The target was a DUF4926 domain-containing protein from an unclassified Pseudoxanthomonas, and the sequence used may represent a single domain. Its binding site combined a largely hydrophobic strand surface, interrupted by a glutamate, with neighbouring loops and the C-terminal tail.

Target sequence: MTLNMYDIVRVIAPIPSERVDASASRAKDVRVGDMGAIVMALAASEARTAYEVECVDPDGHTRWLATLFADEIERVAPVGAT

Starting minibinder, 77 residues: SEEYKVKFIKRISDDEVELEVNGKKETLEEIAEYQPNYEKFVTTVDGLSVIARVNKKKVMVLIIDEDGNQYAYILKQ

The structures and effects on binding described here came from computational prediction, so they are plausible estimates and not measurements.

Initially, binder K40 and R53 both formed salt bridges with target E54. Binder I31, E33, Q35, S49 and I51 lined the target loop from P58 to T62, while binder M60, Q70 and A72 rested on target Y6, M35 and I8, respectively. Each design was built from and compared with the reference, meaning the best design up to that point.

## Design 1: K5T + T44Y

K5T + T44Y was predicted to leave binding essentially unchanged. Binder loop position 5 made no lasting contact with either side chain. On strand 4, tyrosine reached further than threonine but only grazed target P58 and D59. The starting design remained the reference.

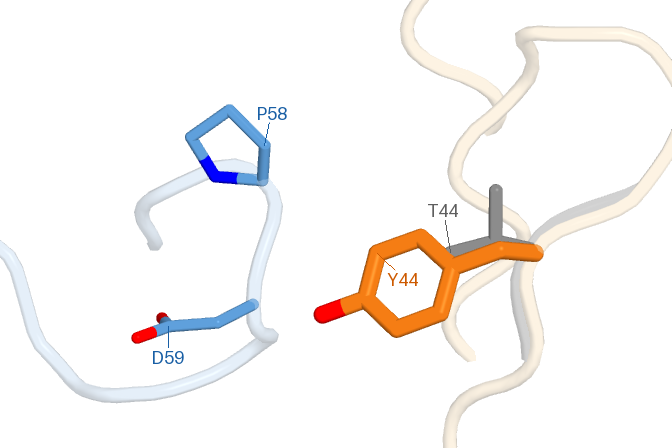
T44Y beside target P58 and D59, with the old side chain gray, the new one orange and target residues blue, as in all close-ups. Only one of the repeated predictions is pictured each time, with dashes for its possible hydrogen bonds; the description keeps to bonds found in a majority of the models.

## Design 2: P36K + Q70V

P36K + Q70V was predicted to weaken binding and was dropped. The new loop lysine lay against target M40, where proline had made no stable contact, and valine on strand 7 met target M35 just as glutamine had. These contacts did not explain the decline.

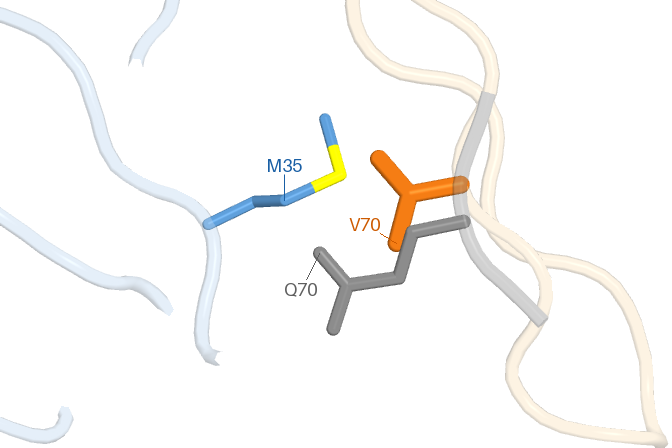
Q70V next to target M35.

## Design 3: R53E + Q70V

R53E + Q70V was predicted to strengthen binding greatly, and this design became the reference. On strand 5, arginine's salt bridge and hydrogen bond to target E54 gave way to a glutamate near that same acid, normally an unfavorable pairing. However, the binder shifted: its V70 covered target I8 as well as M35, its M60 reached target V39, and its L62 met target V56. Removing the long arginine may have let the hydrophobic surfaces fit better, although the two mutations were not separated.

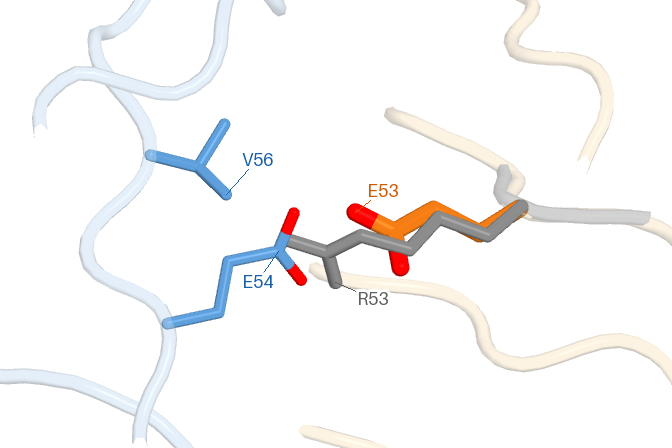
R53E near target E54 and V56, with the old binder overlaid on the new pose.

## Design 4: K40A + V70E

With K40A + V70E, binding was predicted to weaken severely, and neither mutation was kept. No reliable bound arrangement emerged. Alanine could not reproduce the lysine's salt bridge to target E54 or its hydrogen bonds to target T62 and the G60 backbone. Glutamate put a charge where valine had covered the nonpolar target I8 and M35. Either change could have been responsible.

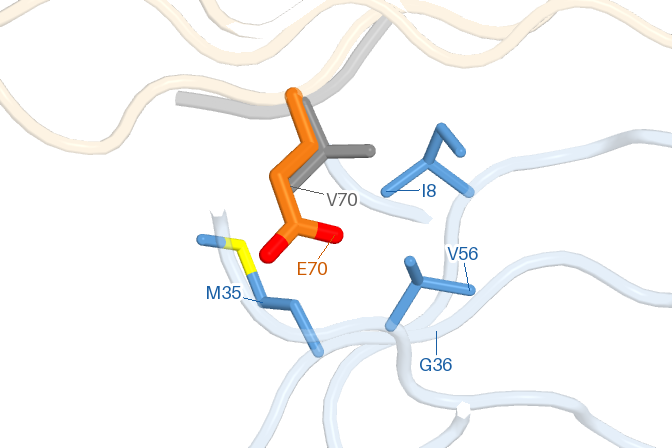
V70E superposed on the earlier pose, with target I8, M35, G36 and V56.

## Design 5: E53R + Y71H

E53R + Y71H was predicted to weaken binding sharply, so the reference stood. Arginine recovered its salt bridge with target E54 and leaned on target Y6, but the pose moved and binder I51 left target V56. Histidine gave up only a marginal contact with target I8. Since binder V70 was still present, this pointed to position 53 as important in design 3, though an effect of Y71H could not be excluded.

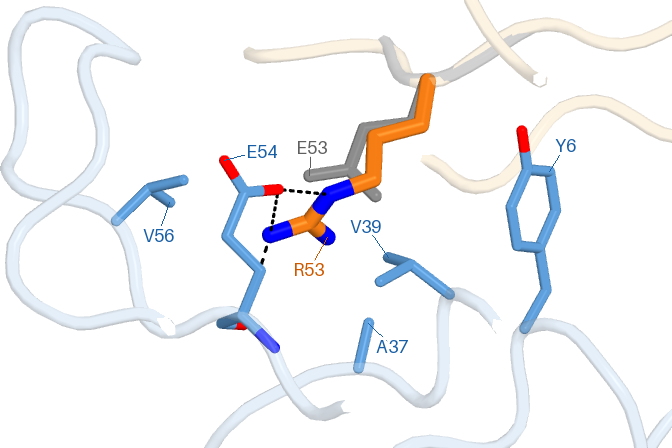
E53R among target Y6, A37, V39, E54 and V56, with the old binder overlaid on the new pose.

## Design 6: E33T + Q35R

Predicted binding held about level with E33T + Q35R, which was not adopted. Threonine lost the glutamate's hydrogen bonds to target H61 and T62. Arginine exchanged glutamine's hydrogen bonds for a salt bridge with target E52 and contact with target A24 and L65. Gains and losses in this binder loop may have cancelled.

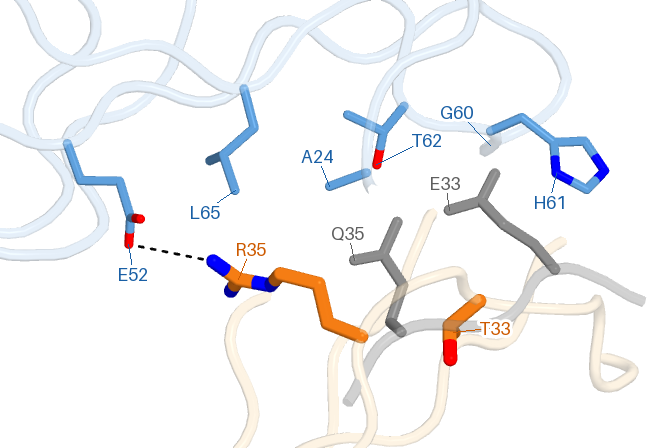
Q35R and E33T with target A24, E52, G60, H61, T62 and L65.

## Design 7: I31M + A72I

The pair I31M + A72I was predicted to weaken binding and was set aside. Methionine covered target G60 and H61 as isoleucine had. At binder position 72, isoleucine pressed against target Y6 and I8, which alanine had only brushed. A branched side chain may have been too bulky there, but the contacts showed no clear cause.

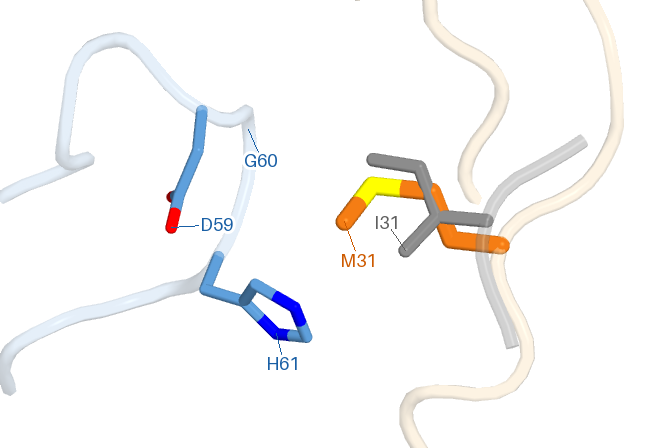
I31M against target D59, G60 and H61.

## Design 8: E33L + S49M

E33L + S49M was predicted to weaken binding drastically and was discarded. The binder could not be placed with confidence. Leucine had no side-chain group to hydrogen-bond with target H61 and T62. Serine had sat against target P58 and bonded to its backbone, a close fit that methionine probably could not match. Because design 6 had tolerated losing binder E33, S49M was the likelier cause.

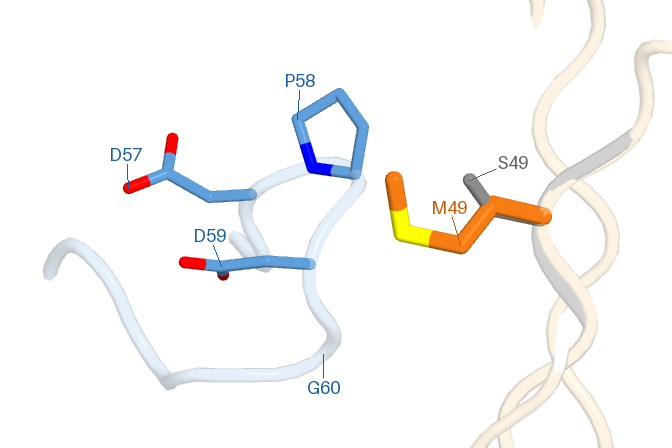
S49M superposed on the earlier pose, beside target D57, P58, D59 and G60.

## Design 9: E33R + K40E

The double charge reversal E33R + K40E was predicted to weaken binding greatly, leaving the reference in place. Arginine did not take over the hydrogen bonds to target H61 and T62. At binder position 40, the salt bridge to target E54 became a meeting of two acids, and the bonds to target G60 and T62 disappeared. Losing that lysine network probably mattered most.

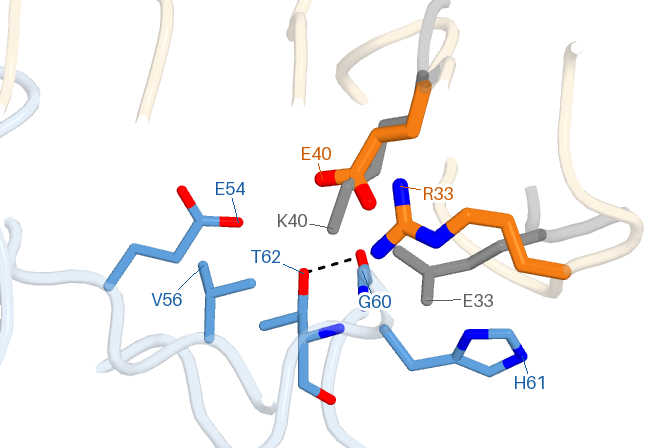
K40E and E33R with target E54, V56, G60, H61 and T62.

## Design 10: K58R + V70W

K58R + V70W made little difference to predicted binding and was not carried forward. Arginine hydrogen-bonded to target Y6, on which lysine had rested. Tryptophan kept valine's contacts with target I8 and M35 and spread onto G36, C55 and V56, while binder I51 lost target V56. There appeared to be room for a large ring, but the wider coverage brought no net gain.

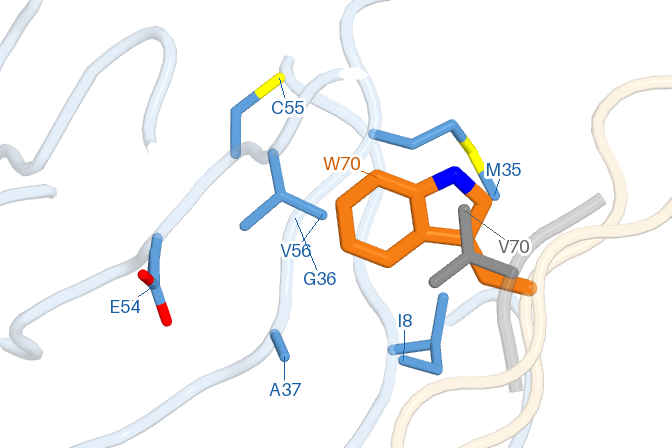
V70W with target I8, M35, G36, C55, V56 and their neighbours.

## Design 11: M60W + I74W

Binding was predicted to weaken substantially with M60W + I74W, and both were dropped. Tryptophan at binder position 60 kept target Y6 but lost V39. At position 74, it merely skimmed target M5, whereas isoleucine had lain against Y6. Binder K58 also lost that tyrosine, suggesting that the space around it could not accept both bulky rings.

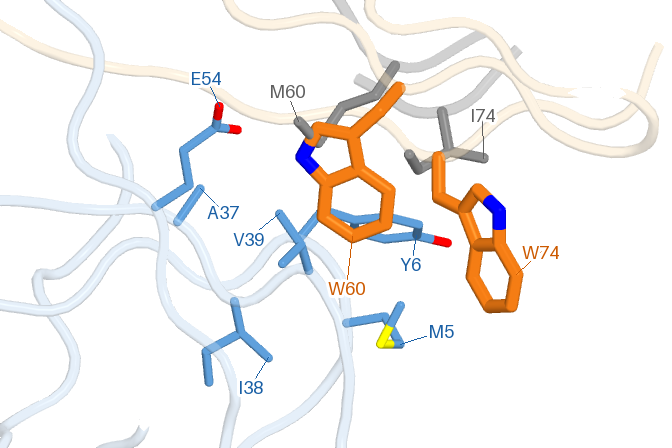
M60W and I74W around target M5, Y6, V39 and nearby residues.

## Design 12: Q35N + E53H

Q35N + E53H was predicted to weaken binding markedly and was not retained. The shorter asparagine lost glutamine's hydrogen bonds to target T62 and the A24 backbone, and histidine hardly reached target E54 and V56. The pose shifted, separating binder I51 from target V56 and binder M60 from target V39. Any relief from parting the two acids was apparently outweighed.

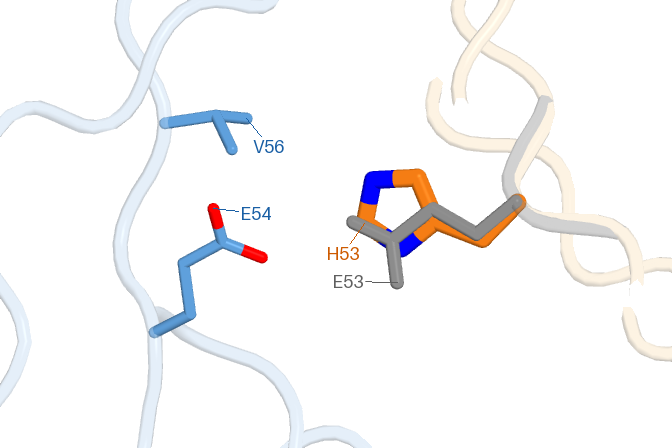
E53H near target E54 and V56, with the old binder overlaid on the new pose.

## Design 13: P36K + M60A

P36K + M60A was predicted to strengthen binding, and both mutations joined the reference. Binder position 36 had no persistent contact before or after. Alanine on strand 6 gave up target V39 but stayed on target Y6, which gained a hydrogen bond from binder E53 and packing from binder L62 and A72. The smaller side chain plausibly let its neighbours close around the tyrosine, although an indirect contribution from P36K remained possible.

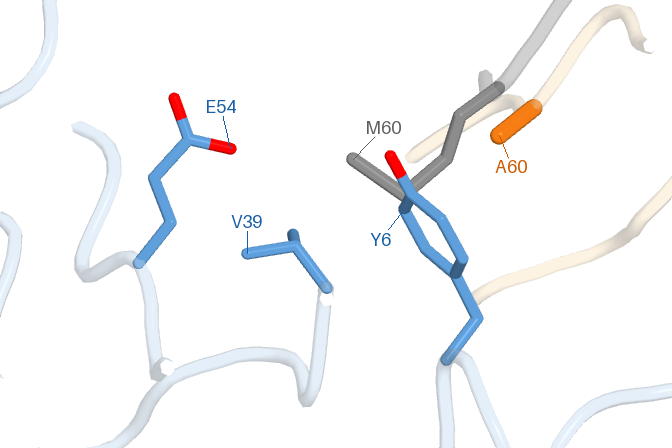
M60A with target Y6, V39 and E54.

## Design 14: Y38L + A72L

Against the updated reference, Y38L + A72L was predicted to weaken binding greatly and was rejected. Leucine at binder position 38 lacked the hydroxyl for tyrosine's hydrogen bond to target E54. Leucine at 72 still touched target Y6 and I8 but lost the backbone hydrogen bond to target G80. Binder E53, A60 and L62 all lost target Y6, as if the added bulk had wedged the surfaces apart.

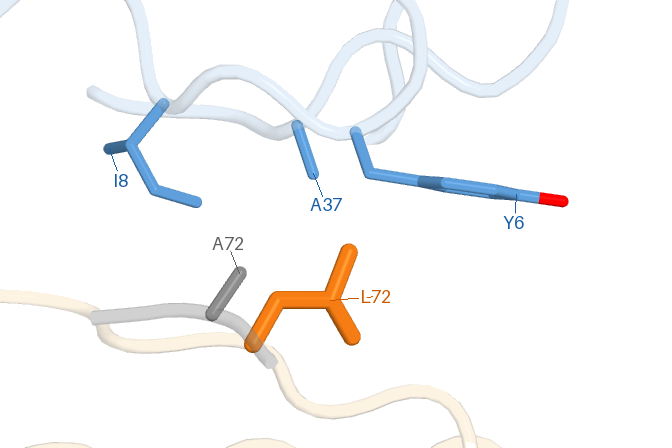
A72L facing target Y6, I8 and A37.

## Design 15: Q35T + K40S

Q35T + K40S was predicted to weaken binding severely, and the reference stayed. The complex had no dependable pose. Both original side chains had hydrogen-bonded to target T62, with lysine also engaging target E54 and G60. The replacements were polar but probably too short to span those distances, and serine offered no positive charge.

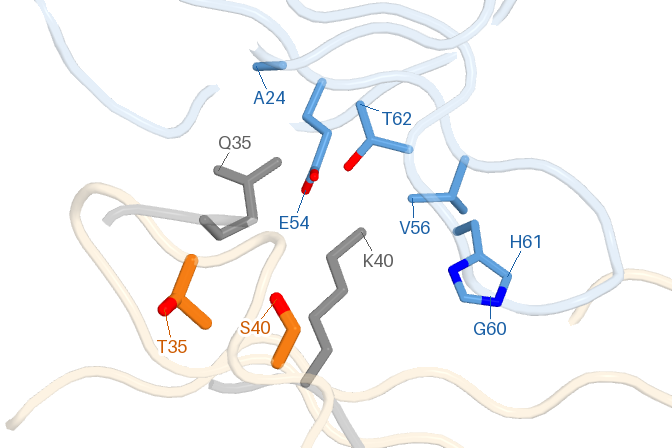
K40S and Q35T with target A24, E54, V56, G60, H61 and T62.

## Design 16: E33S + K58M

No appreciable change in binding was predicted for E33S + K58M, so neither was kept. Serine lost the hydrogen bonds to target H61 and T62, while methionine lay on target Y6 much as lysine had. Binder Q35 picked up target L65, and binder Y73 and I74 reached target T82. As in design 6, the bonds made by binder E33 looked replaceable.

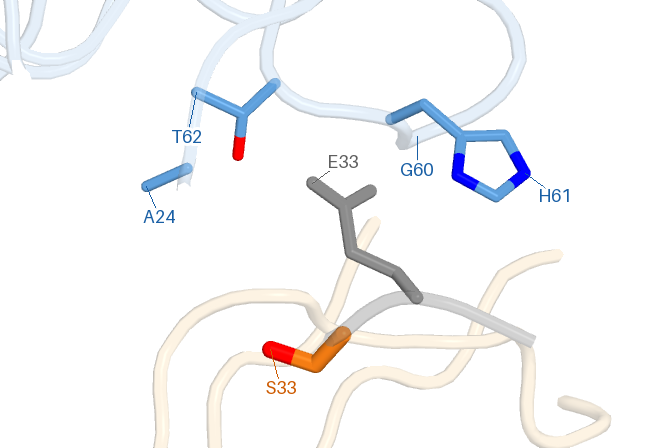
E33S beside target A24, G60, H61 and T62.

## Design 17: E53H + A60M

Together, E53H + A60M were predicted to weaken binding sharply and were discarded. Histidine replaced glutamate's hydrogen bond to target Y6 with only glancing contact. The restored methionine still met that tyrosine, but binder A72 no longer did. This undid part of the arrangement gained in design 13, without showing which mutation cost more.

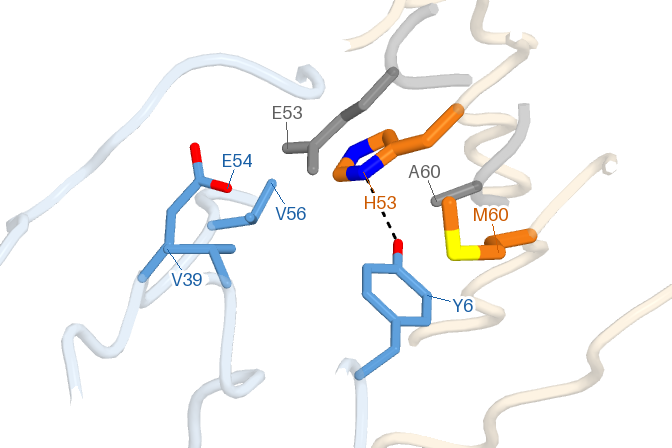
E53H and A60M with target Y6, V39, E54 and V56.

## Design 18: V70Y + A72K

V70Y + A72K was predicted to weaken binding substantially and was not adopted. Tyrosine kept target I8 and M35, adding target G36 and a hydrogen bond to the V56 backbone. Lysine stayed on target Y6 and I8 but lost the backbone bond to target G80, and binder E53 and L62 parted from Y6. Since position 70 had accepted tryptophan, the long, charged residue at 72 was the stronger suspect.

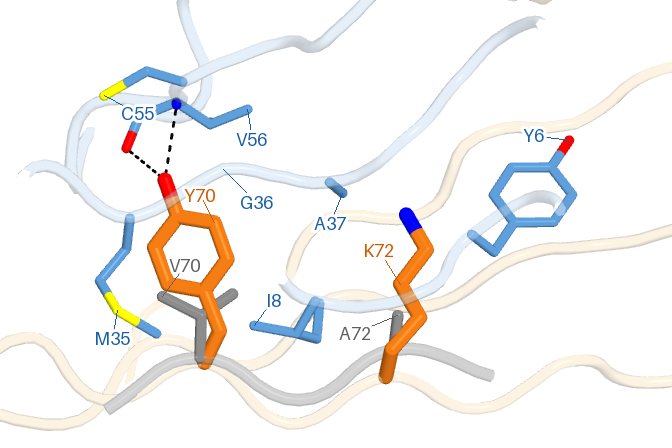
V70Y and A72K over target Y6, I8, M35, G36, V56 and adjacent residues.

## Design 19: K40A + A72R

For K40A + A72R, binding was predicted to weaken drastically, and the reference was unchanged. No credible placement of the binder emerged. Alanine removed the lysine that had linked target E54, G60 and T62, while arginine brought bulk and charge to a position facing target Y6 and I8. Both were plausible liabilities.

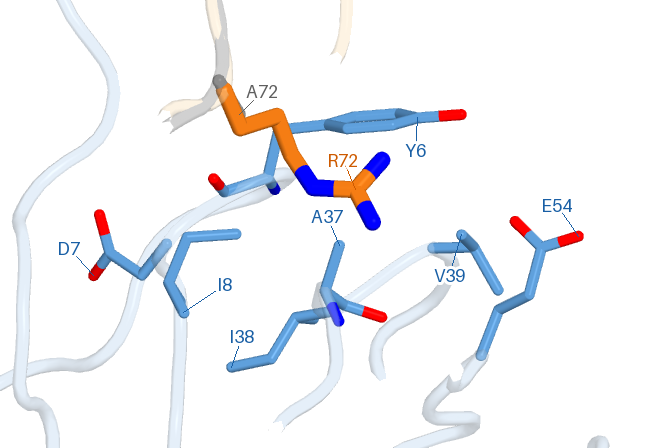
A72R superposed on the earlier pose, with target Y6, D7, I8 and surrounding residues.

## The overall best design

Design 13 was the best overall, carrying P36K + R53E + M60A + Q70V. It was predicted to bind far more strongly than the starting design, and its interface was modelled with confidence.

Final sequence: SEEYKVKFIKRISDDEVELEVNGKKETLEEIAEYQKNYEKFVTTVDGLSVIAEVNKKKVAVLIIDEDGNVYAYILKQ

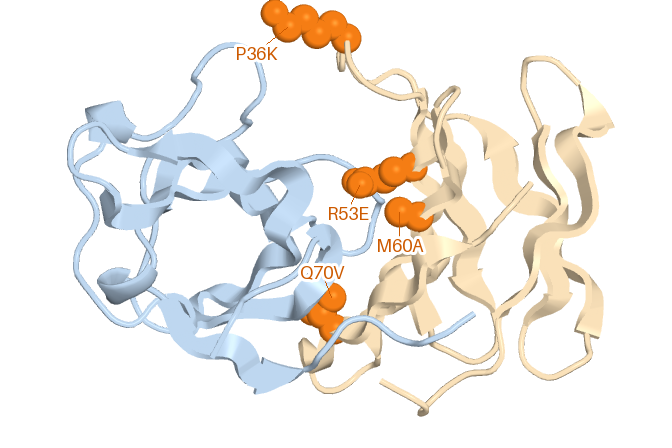
The whole final complex, with the target pale blue, the binder pale orange and side chains that differ from the start as orange spheres.

## What the predictions favored

On the polar side, the predictions favored lysine at binder position 40, linking target E54, G60 and T62, with binder Y38 and Q35 adding hydrogen bonds. Every design that replaced this lysine was predicted to bind far more weakly, though each carried a second mutation. A small serine at binder position 49 suited target P58, with binder I31 and I51 covering the same loop. Binder position 33 tolerated serine or threonine.

On the hydrophobic side, they favored a close fit around target Y6 and I8: alanines at binder positions 60 and 72, nonpolar L62 and I74 alongside, and glutamate at 53 bonding to the tyrosine despite the nearby target E54. Binder position 70 accepted valine or tryptophan over target I8 and M35.

Because mutations came in pairs, these preferences remained inferences. The changes to avoid in the binder appeared to be removing K40, placing arginine or histidine at 53, enlarging S49, and crowding target Y6 with bulkier side chains at 60, 72 or 74.